The target is an archaeal YjbQ family protein.

Target sequence: MGDPVDVITKHLQFHVKKDEIKNITPNVRDALTSTGLSKGIVTIFVPGSTGAVSTLEYEPGLVDHDIPRFLQDIAPEGNNYAHHQTWGDHNGHSHVRAFFLKPDITVPFISGKLSLGTWQQIVFLNLDERGRTRNLILQFMGT

Starting minibinder sequence: EERRVKRKKNGEEVDVVVRGAELIIITGEMIRVIEADSEDEALAFKEVFPDVELSDDEEENKRNFRRALQ

This is the structural model for those sequences.
Amino acid sequence: MGDPVDVITKHLQFHVKKDEIKNITPNVRDALTSTGLSKGIVTIFVPGSTGAVSTLEYEPGLVDHDIPRFLQDIAPEGNNYAHHQTWGDHNGHSHVRAFFLKPDITVPFISGKLSLGTWQQIVFLNLDERGRTRNLILQFMGT
Amino acid sequence: EERRVKRKKNGEEVDVVVRGAELIIITGEMIRVIEADSEDEALAFKEVFPDVELSDDEEENKRNFRRALQ
């Protein structure tokens, strides 16, 4: 029988402003180090319908201009979404954007290090119409 | 600039890290990130951490750290 695989759950909690794209790579590394695992995968999951996780080069042109403009082009804030008739809020764009961007990613780690490309950062996107505290689930599986 | 120390709080060992203007508190299964207005403030938060009650609202946590510095 091979070595048993550990399943370790960590939570990452932080405050984000409206439309913030936060680089969480350092915090995922903190969590990985705290597990003591050397190889495996981590799934990062947003338990909410207006947040997303992805990877991006964390460069101001992309973060502050290009990504926000792209999101405005494909799912504009200010449109009259049918969703607004359900609860009376005006965040249809938040949900559509989150659906498209997805609530999770999986990142391998080897020798205690995330297998990210040189410029690749893990980002959390707050797509909600207001700032808030977020609690992400980091599910580690490895040895 | 990153600073890491181990602290005890209510008998539990806690890693407390300052990275730029962020105070990172690592306990058991929770990693909390509290954003100060400056690195100097984050370092001050680190020093008063043992006396601060943490909640699930990171803005409230920041206010409580500031109160503890007064």
């Amino acid at each position: 029988m091979g070595d048993p695989v550990d399943v370790i759950t960590k939570h990452l909690q932080f405050h984000v402003k409206k439309d913030e794209i936060k680089n969480i790579t350092p915090n995922v590394r903190d969590a990985l180090t705290s597990t003591g695992l050397s190889k495996g995968i981590v799934t990062i999951f947003v338990p909410g319908s207006t947040g997303a996780v992805s990877t991006l080069e964390y460069e101001p042109g992309l973060v502050d201009h290009d990504i926000p403009r792209f999101l405005q082009d494909i799912a504009p804030e200010g449109n009259n979404y049918a969703h607004h008739q359900t609860w009376g809020d005006h965040n249809g764009h938040s949900h559509v954007r989150a659906f498209f961007l997805k609530p999770d990613i999986t990142v391998p780690f080897i020798s205690g290090k995330l297998s990210l490309g040189t410029w690749q950062q893990i980002v959390f996107l707050n797509l909600d119409e207001r700032g808030r505290t977020r609690n992400l689930i980091l599910q580690f599986m490895g040895t | 600039e990153e600073r890491r120390v181990k602290r005890k709080k209510n008998g539990e060992e806690v890693d407390v890290v300052v990275r730029g203007a962020e105070l990172i508190i690592i306990t058991g299964e929770m990693i909390r990130v509290i954003e100060a207005d400056s690195e100097d403030e984050a370092l001050a938060f680190k020093e008063v951490f043992p006396d601060v009650e943490l909640s699930d609202d990171e803005e409230e946590n920041k206010r409580n750290f500031r109160r503890a510095l007064q």

All structures and binding outcomes described here come from computation, and none has been measured.

Trial 1 changes the binder's aspartate 56 to glutamine, which is predicted to leave binding about the same. Both the old and the new loop residue only graze target Gln13 and Thr133, so removing the charge and lengthening the side chain adds no firm contact. The starting design remains the running best.

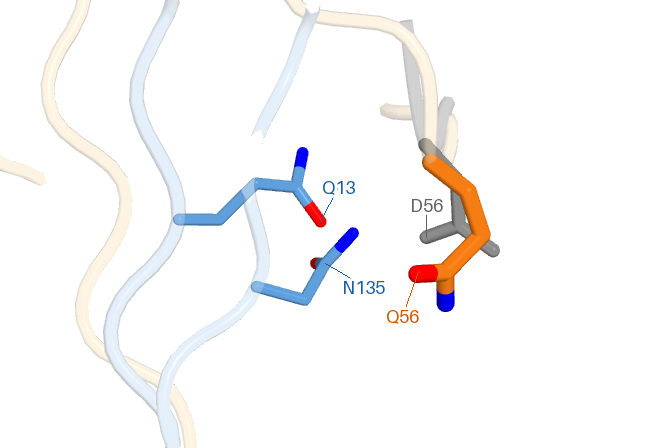
Aspartate 56 to glutamine beside target Gln13 and Asn135, with the old side chain in gray, the new one in orange and target residues in blue. Dashes in these pictures mark polar contacts in a single prediction; the text goes by what most predictions agree on, which may be fewer bonds.

Trial 2 combines arginine 4 to leucine with glutamate 59 to lysine, and the variant is expected to be a much weaker binder. In the running best, Arg4 on the first strand brushes target Asp30, while Glu59 on the second helix rests against target His15. The variant cannot be placed reliably on the target. Reversing the charge beside His15 may be unfavorable, but the effects of the two mutations cannot be separated.

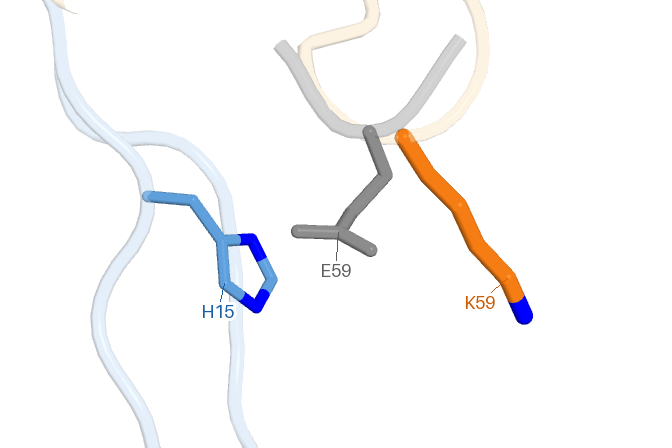
Glutamate 59 to lysine near target His15, overlaid on the earlier design's pose.

Trial 3, aspartate 57 to tryptophan with glutamate 59 to glutamine, also underperforms badly in silico. The binder's Asp57 lies in a loop at the fringe of target Gln13 and Thr133, and Glu59 meets target His15. No dependable binding mode emerges after the change. The bulky indole, the loss of negative charge or both could be responsible.

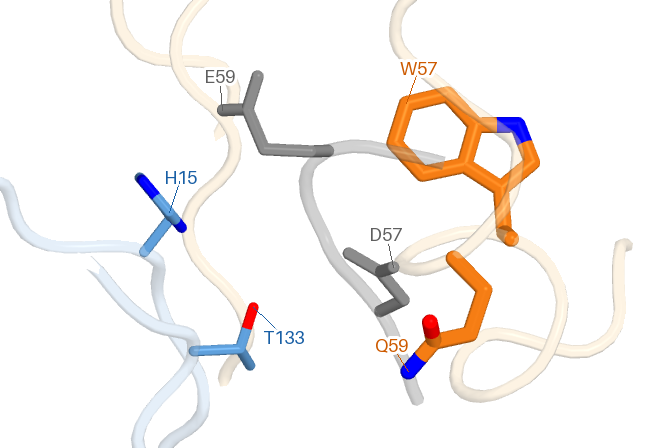
Aspartate 57 to tryptophan and glutamate 59 to glutamine with target His15 and Thr133, overlaid on the earlier design's pose.

In trial 4, arginine 4 to glutamate and aspartate 57 to asparagine together make no appreciable difference to predicted binding. Glu4 gives up the marginal contact with target Asp30, and Asn57 stays as loosely associated with target Gln13 and Thr133 as the aspartate was. Elsewhere, binder Val33 gains contact with target Phe14, and binder Ser55 gains a backbone hydrogen bond to target Gln13. Neither original charge appears essential, and the running best is unchanged.

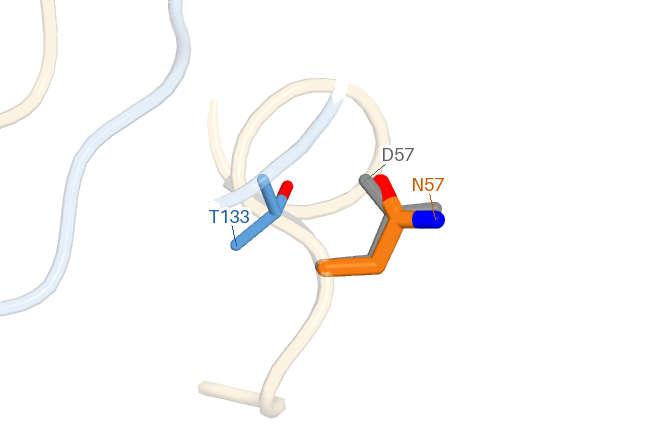
Aspartate 57 to asparagine near target Thr133.

Trial 5 changes lysine 46 to alanine and performs on a par with the running best in silico. This position on the binder's first helix has no persistent contact with the target in either form, which probably explains the tolerance. Binder Val33 again reaches target Phe14, without evident benefit, and the mutation is not kept.

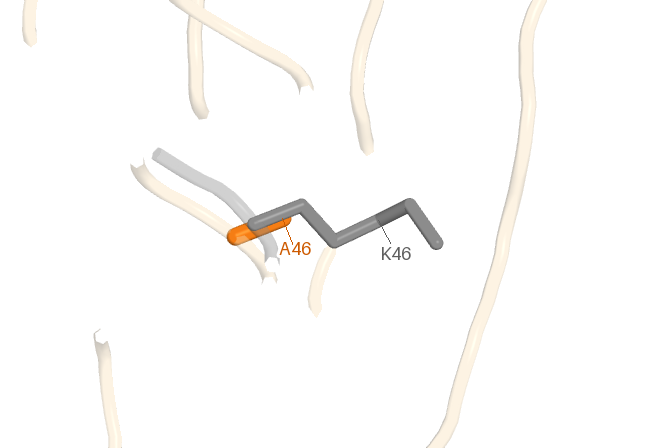
Lysine 46 to alanine, with no target residue near enough to be drawn.

Trial 6, glutamate 59 to aspartate, is predicted to be roughly neutral and is not carried forward. The shorter side chain loses contact with target His15. Neighboring binder Glu58 takes over, lying against His15 and hydrogen bonding to it while releasing target Gln13 and Phe14, and binder Val33 picks up Phe14. The direct contact from position 59 thus seems dispensable, at least when its negative charge is retained.

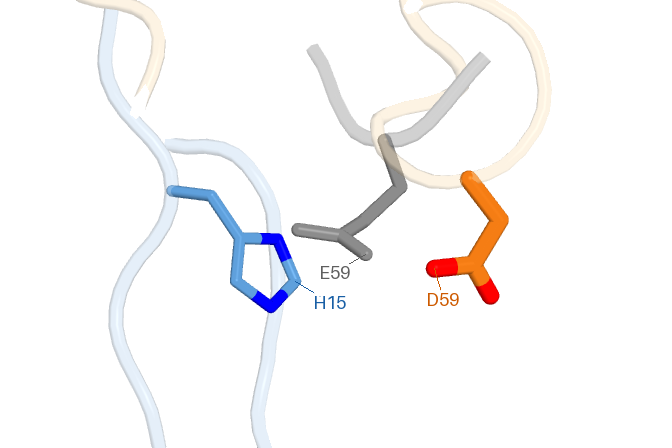
Glutamate 59 to aspartate near target His15.

Trial 7 changes isoleucine 26 to lysine and is predicted to impair binding. Ile26, on the binder's third strand, sits against Asp30 in a target helix. Lysine could in principle form a salt bridge there, but it makes only glancing contact. Binder Ile31 also loses target Lys10, although binder Met30 gains target Gln13. A compact, branched side chain may serve this site better than a flexible one of complementary charge.

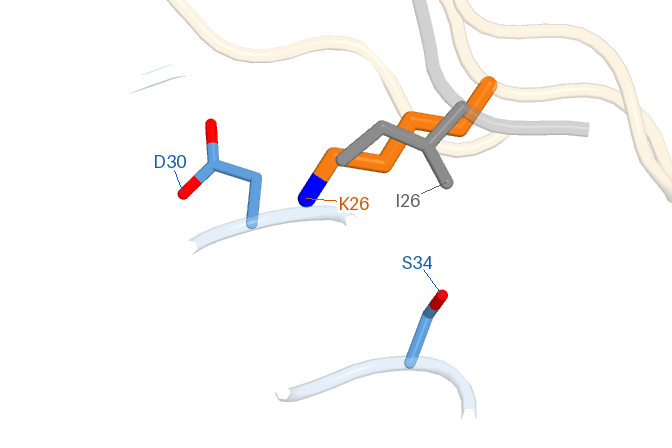
Isoleucine 26 to lysine beside target Asp30 and Ser34.

Trial 8 pairs valine 33 to alanine with aspartate 56 to serine, and a much weaker binder is expected. Val33, on the binder's fourth strand, forms a backbone-to-backbone hydrogen bond with target Gln13, whereas Asp56 is peripheral. The variant has no reliable placement. Alanine can make the same backbone bond but favors strands less than valine and offers less nonpolar surface, so it may weaken the strand pairing. A contribution from Ser56 cannot be excluded.

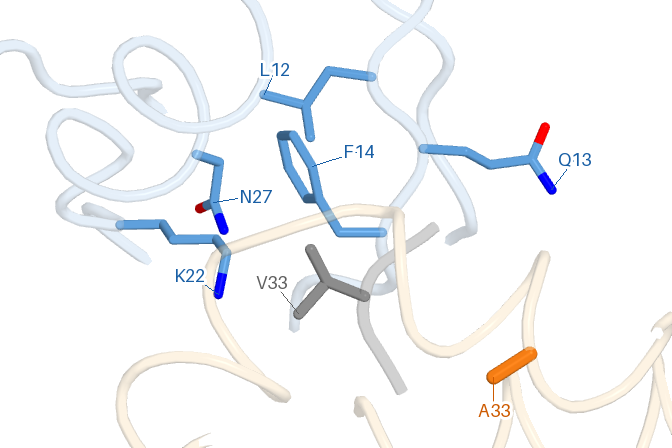
Valine 33 to alanine with target Leu12, Gln13, Phe14, Lys22 and Asn27, overlaid on the earlier design's pose.

Trial 9 combines arginine 32 to tyrosine with aspartate 56 to glutamine and is predicted to improve binding. Arg32, on the fourth strand, only skims target Gln13, whereas Tyr32 lies against it, and Gln56 now makes a backbone hydrogen bond to the same residue. Binder Ser55 also gains a backbone bond to Gln13, binder Asp57 hydrogen bonds to target Thr133, and binder Val33 meets target Phe14. Binder Glu58 lets go of Gln13.

Because Gln56 alone is neutral in trial 1, the gain appears to require the tyrosine, either by itself or in cooperation with the glutamine. Its flat ring plausibly gives the target's Gln13 a better surface to rest on. Both mutations enter the running best.

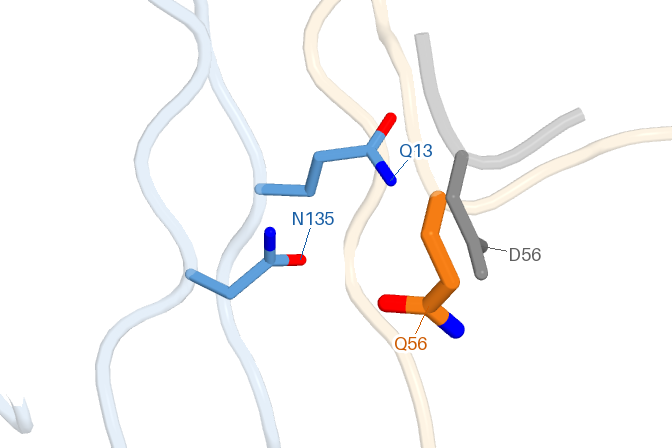
Aspartate 56 to glutamine beside target Gln13 and Asn135.

Trial 10, valine 33 to histidine with glutamate 59 to threonine, is predicted to impair binding severely. His33 keeps the backbone bond to target Gln13 but leaves target Phe14, instead contacting Asn27 and hydrogen bonding to Asp30 on the target helix. Thr59 loses the contact and hydrogen bond that Glu59 makes with target His15 in the running best, and only grazes target Thr133.

The salt bridge from binder Glu22 to target Lys22 also disappears, as do the contact of binder Ile26 with target Asp30 and the backbone bond of binder Gln56 to target Gln13. The new polar contacts apparently cannot offset these losses, which cannot be assigned to either mutation alone.

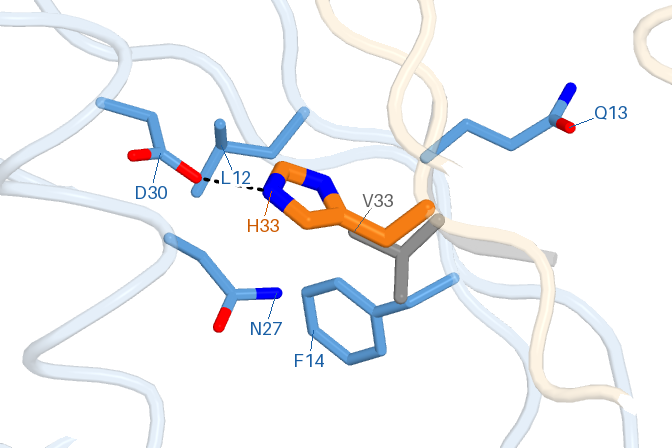
Valine 33 to histidine among target Leu12, Gln13, Phe14, Asn27 and Asp30.

Trial 11 changes isoleucine 31 to aspartate, and the variant falls far behind in silico. Ile31, on the fourth strand, pairs its backbone with target His11 and Gln13, while its side chain fits against target Lys10, Leu12 and Ala31, where strand and helix meet. With aspartate, no credible complex is obtained. Placing a charge against this largely nonpolar patch is probably costly, and aspartate is also a poor strand former.

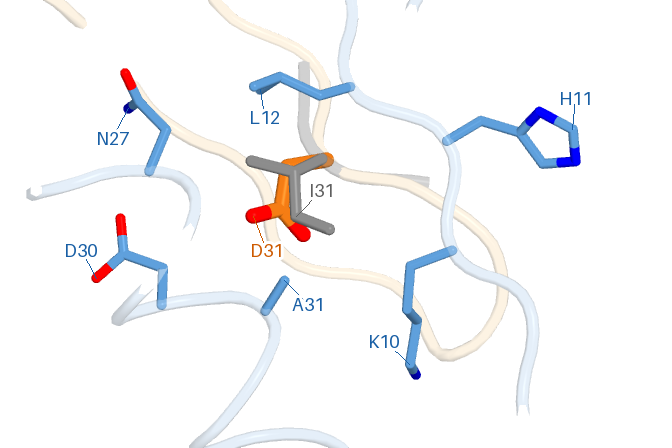
Isoleucine 31 to aspartate with target Lys10, His11, Leu12, Asn27, Asp30 and Ala31, overlaid on the earlier design's pose.

In trial 12, isoleucine 31 to tryptophan and glutamine 56 to leucine give what is expected to be a far weaker binder. The mutations replace both the side chain seated against target Lys10, Leu12 and Ala31 and the loop residue with a backbone bond to target Gln13. The binding mode is again unresolved. Tryptophan is hydrophobic but may be too large for the space, although Leu56 could share the responsibility.

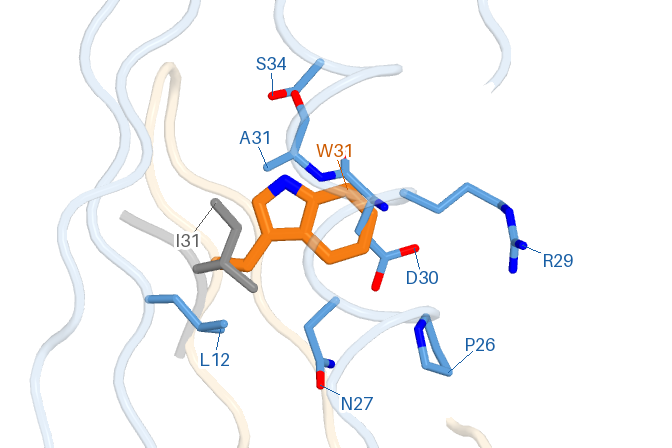
Isoleucine 31 to tryptophan near target Leu12, Asn27, Asp30 and Ala31, overlaid on the earlier design's pose.

Trial 13, isoleucine 26 to leucine with glutamate 59 to serine, underperforms in silico. Leu26 preserves the contact with target Asp30, but Ser59 no longer engages target His15. Binder Ile31 loses target Lys10, and the hydrogen bonds from binder Ser55 and Asp57 to target Gln13 and Thr133, respectively, are gone. Given that aspartate is tolerated at position 59, the missing charge may matter. However, the Lys10 contact is also lost with Lys26, so replacing the isoleucine could contribute as well.

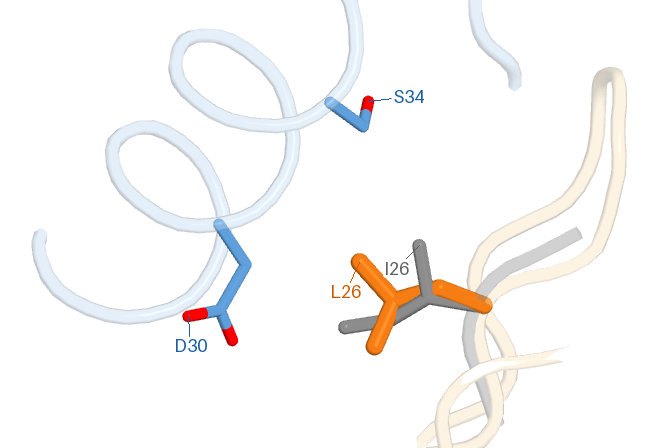
Isoleucine 26 to leucine beside target Asp30 and Ser34.

Trial 14 changes glutamate 58 to methionine, yielding what is expected to be a stronger binder. Glu58, on the second helix, lies against target Phe14 and His15. Met58 lies against Gln13 and Phe14 instead and retains the backbone hydrogen bond to target Thr133. An uncharged, flexible side chain probably suits the surface around Phe14 better than a carboxylate.

Binder Met30 gains contact with target Gln13, while binder Tyr32 loses it and binder Ser55 and Gln56 lose their backbone bonds to it. The predicted improvement therefore comes despite reduced hydrogen bonding. Met58 joins the running best.

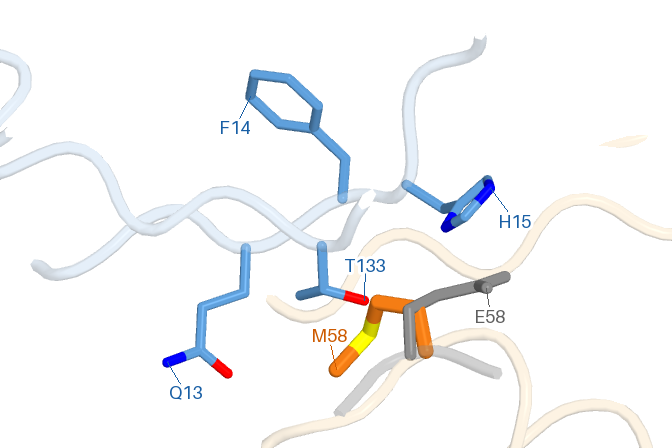
Glutamate 58 to methionine with target Gln13, Phe14, His15 and Thr133.

Trial 15, valine 33 to methionine, is predicted to impair binding. Met33 keeps the backbone bond to target Gln13 and the contact with Phe14, and it additionally reaches target Leu12 and Asn27. These contacts do not explain the decline. Together with the alanine and histidine variants, the result is consistent with a preference for a small, beta-branched residue that steadies the strand.

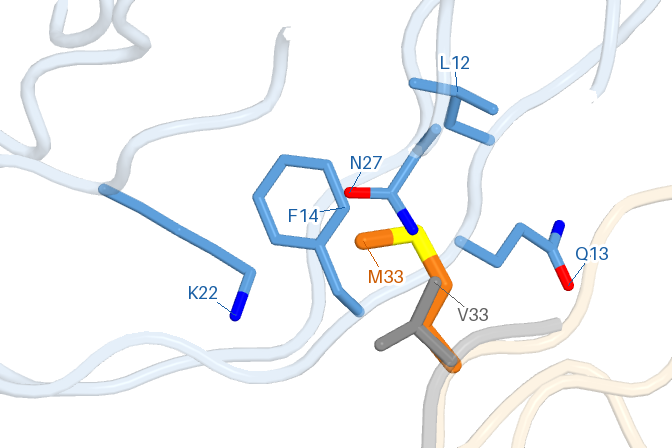
Valine 33 to methionine among target Leu12, Gln13, Phe14, Lys22 and Asn27.

Trial 16 pairs methionine 30 to arginine with isoleucine 34 to phenylalanine and underperforms by a wide margin in silico. Both positions lie on the binder's fourth strand, where Met30 covers target His11 and Gln13 and Ile34 has no lasting contact with the target. The variant finds no well-defined position. Arginine may be a poor substitute for the nonpolar methionine, or phenylalanine may disturb the binder's own fold.

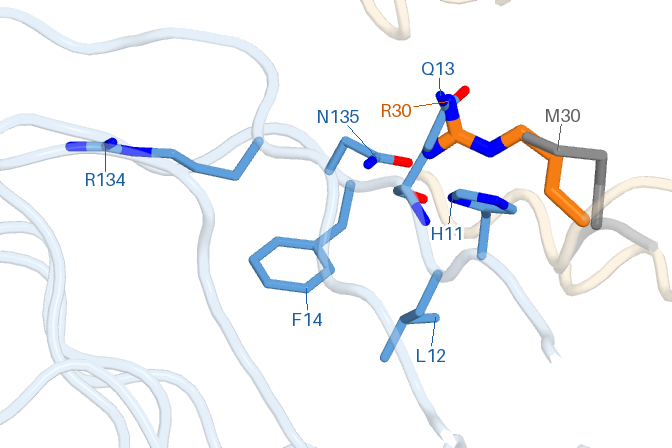
Methionine 30 to arginine near target His11, Leu12, Gln13, Phe14, Arg134 and Asn135, overlaid on the earlier design's pose.

Trial 17 changes glutamate 22 to tyrosine and is predicted to impair binding sharply. Glu22, on the binder's third strand, forms a salt bridge with target Lys22, whereas the uncharged tyrosine scarcely reaches that lysine. No other contact change is evident, which points to the charge pair as an important part of the interface.

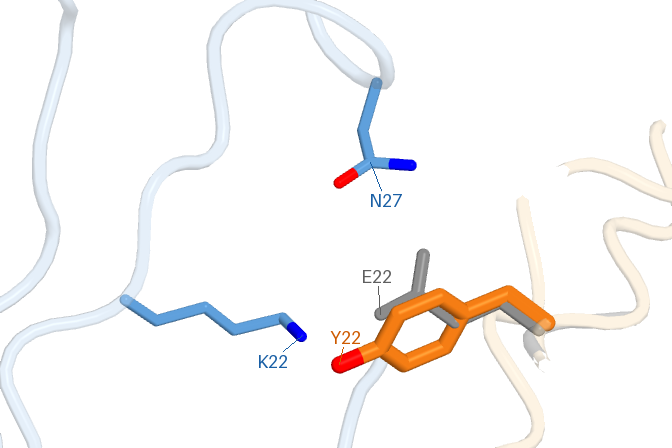
Glutamate 22 to tyrosine beside target Lys22 and Asn27.

The best design overall is that of trial 14, which carries arginine 32 to tyrosine, aspartate 56 to glutamine and glutamate 58 to methionine. It is expected to be a much stronger binder than the starting design, and its interface is predicted with confidence.

Final sequence: EERRVKRKKNGEEVDVVVRGAELIIITGEMIYVIEADSEDEALAFKEVFPDVELSQDMEENKRNFRRALQ

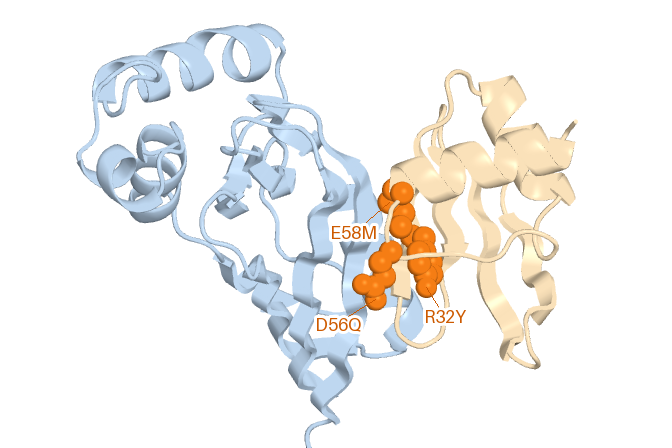
The final complex, with the target in pale blue, the binder in pale orange and the side chains that differ from the start as orange spheres.

The predictions favor a binder that lays a strand along target Lys10 to Gln13, here through backbone bonds from binder Gly28, Glu29, Ile31 and Val33. On that strand they favor a medium-sized hydrophobic residue at position 31, against target Leu12 and Ala31, and a small, beta-branched one at position 33, against target Phe14. Methionine at position 58 is preferred to glutamate beside target Gln13 and Phe14. Tyr32 with Gln56 is also favored, although only the glutamine still contacts Gln13 in the final design. Met30, over target His11 and Gln13, is worth retaining on less direct evidence.

Around this core, the predictions favor an acidic residue at binder position 22 to pair with target Lys22, isoleucine at position 26 against target Asp30 and, less certainly, an acidic residue at position 59 near target His15. Binder Arg19 contacts target Pro26 and forms a salt bridge with Asp30, but it is untested. The changes to avoid are a charge at position 31, lysine at 26, a longer side chain at 33 and loss of the carboxylate at 22. Bulky aromatics at 31 or 57 and non-acidic residues at 59 are also suspect, though they appear only alongside other mutations.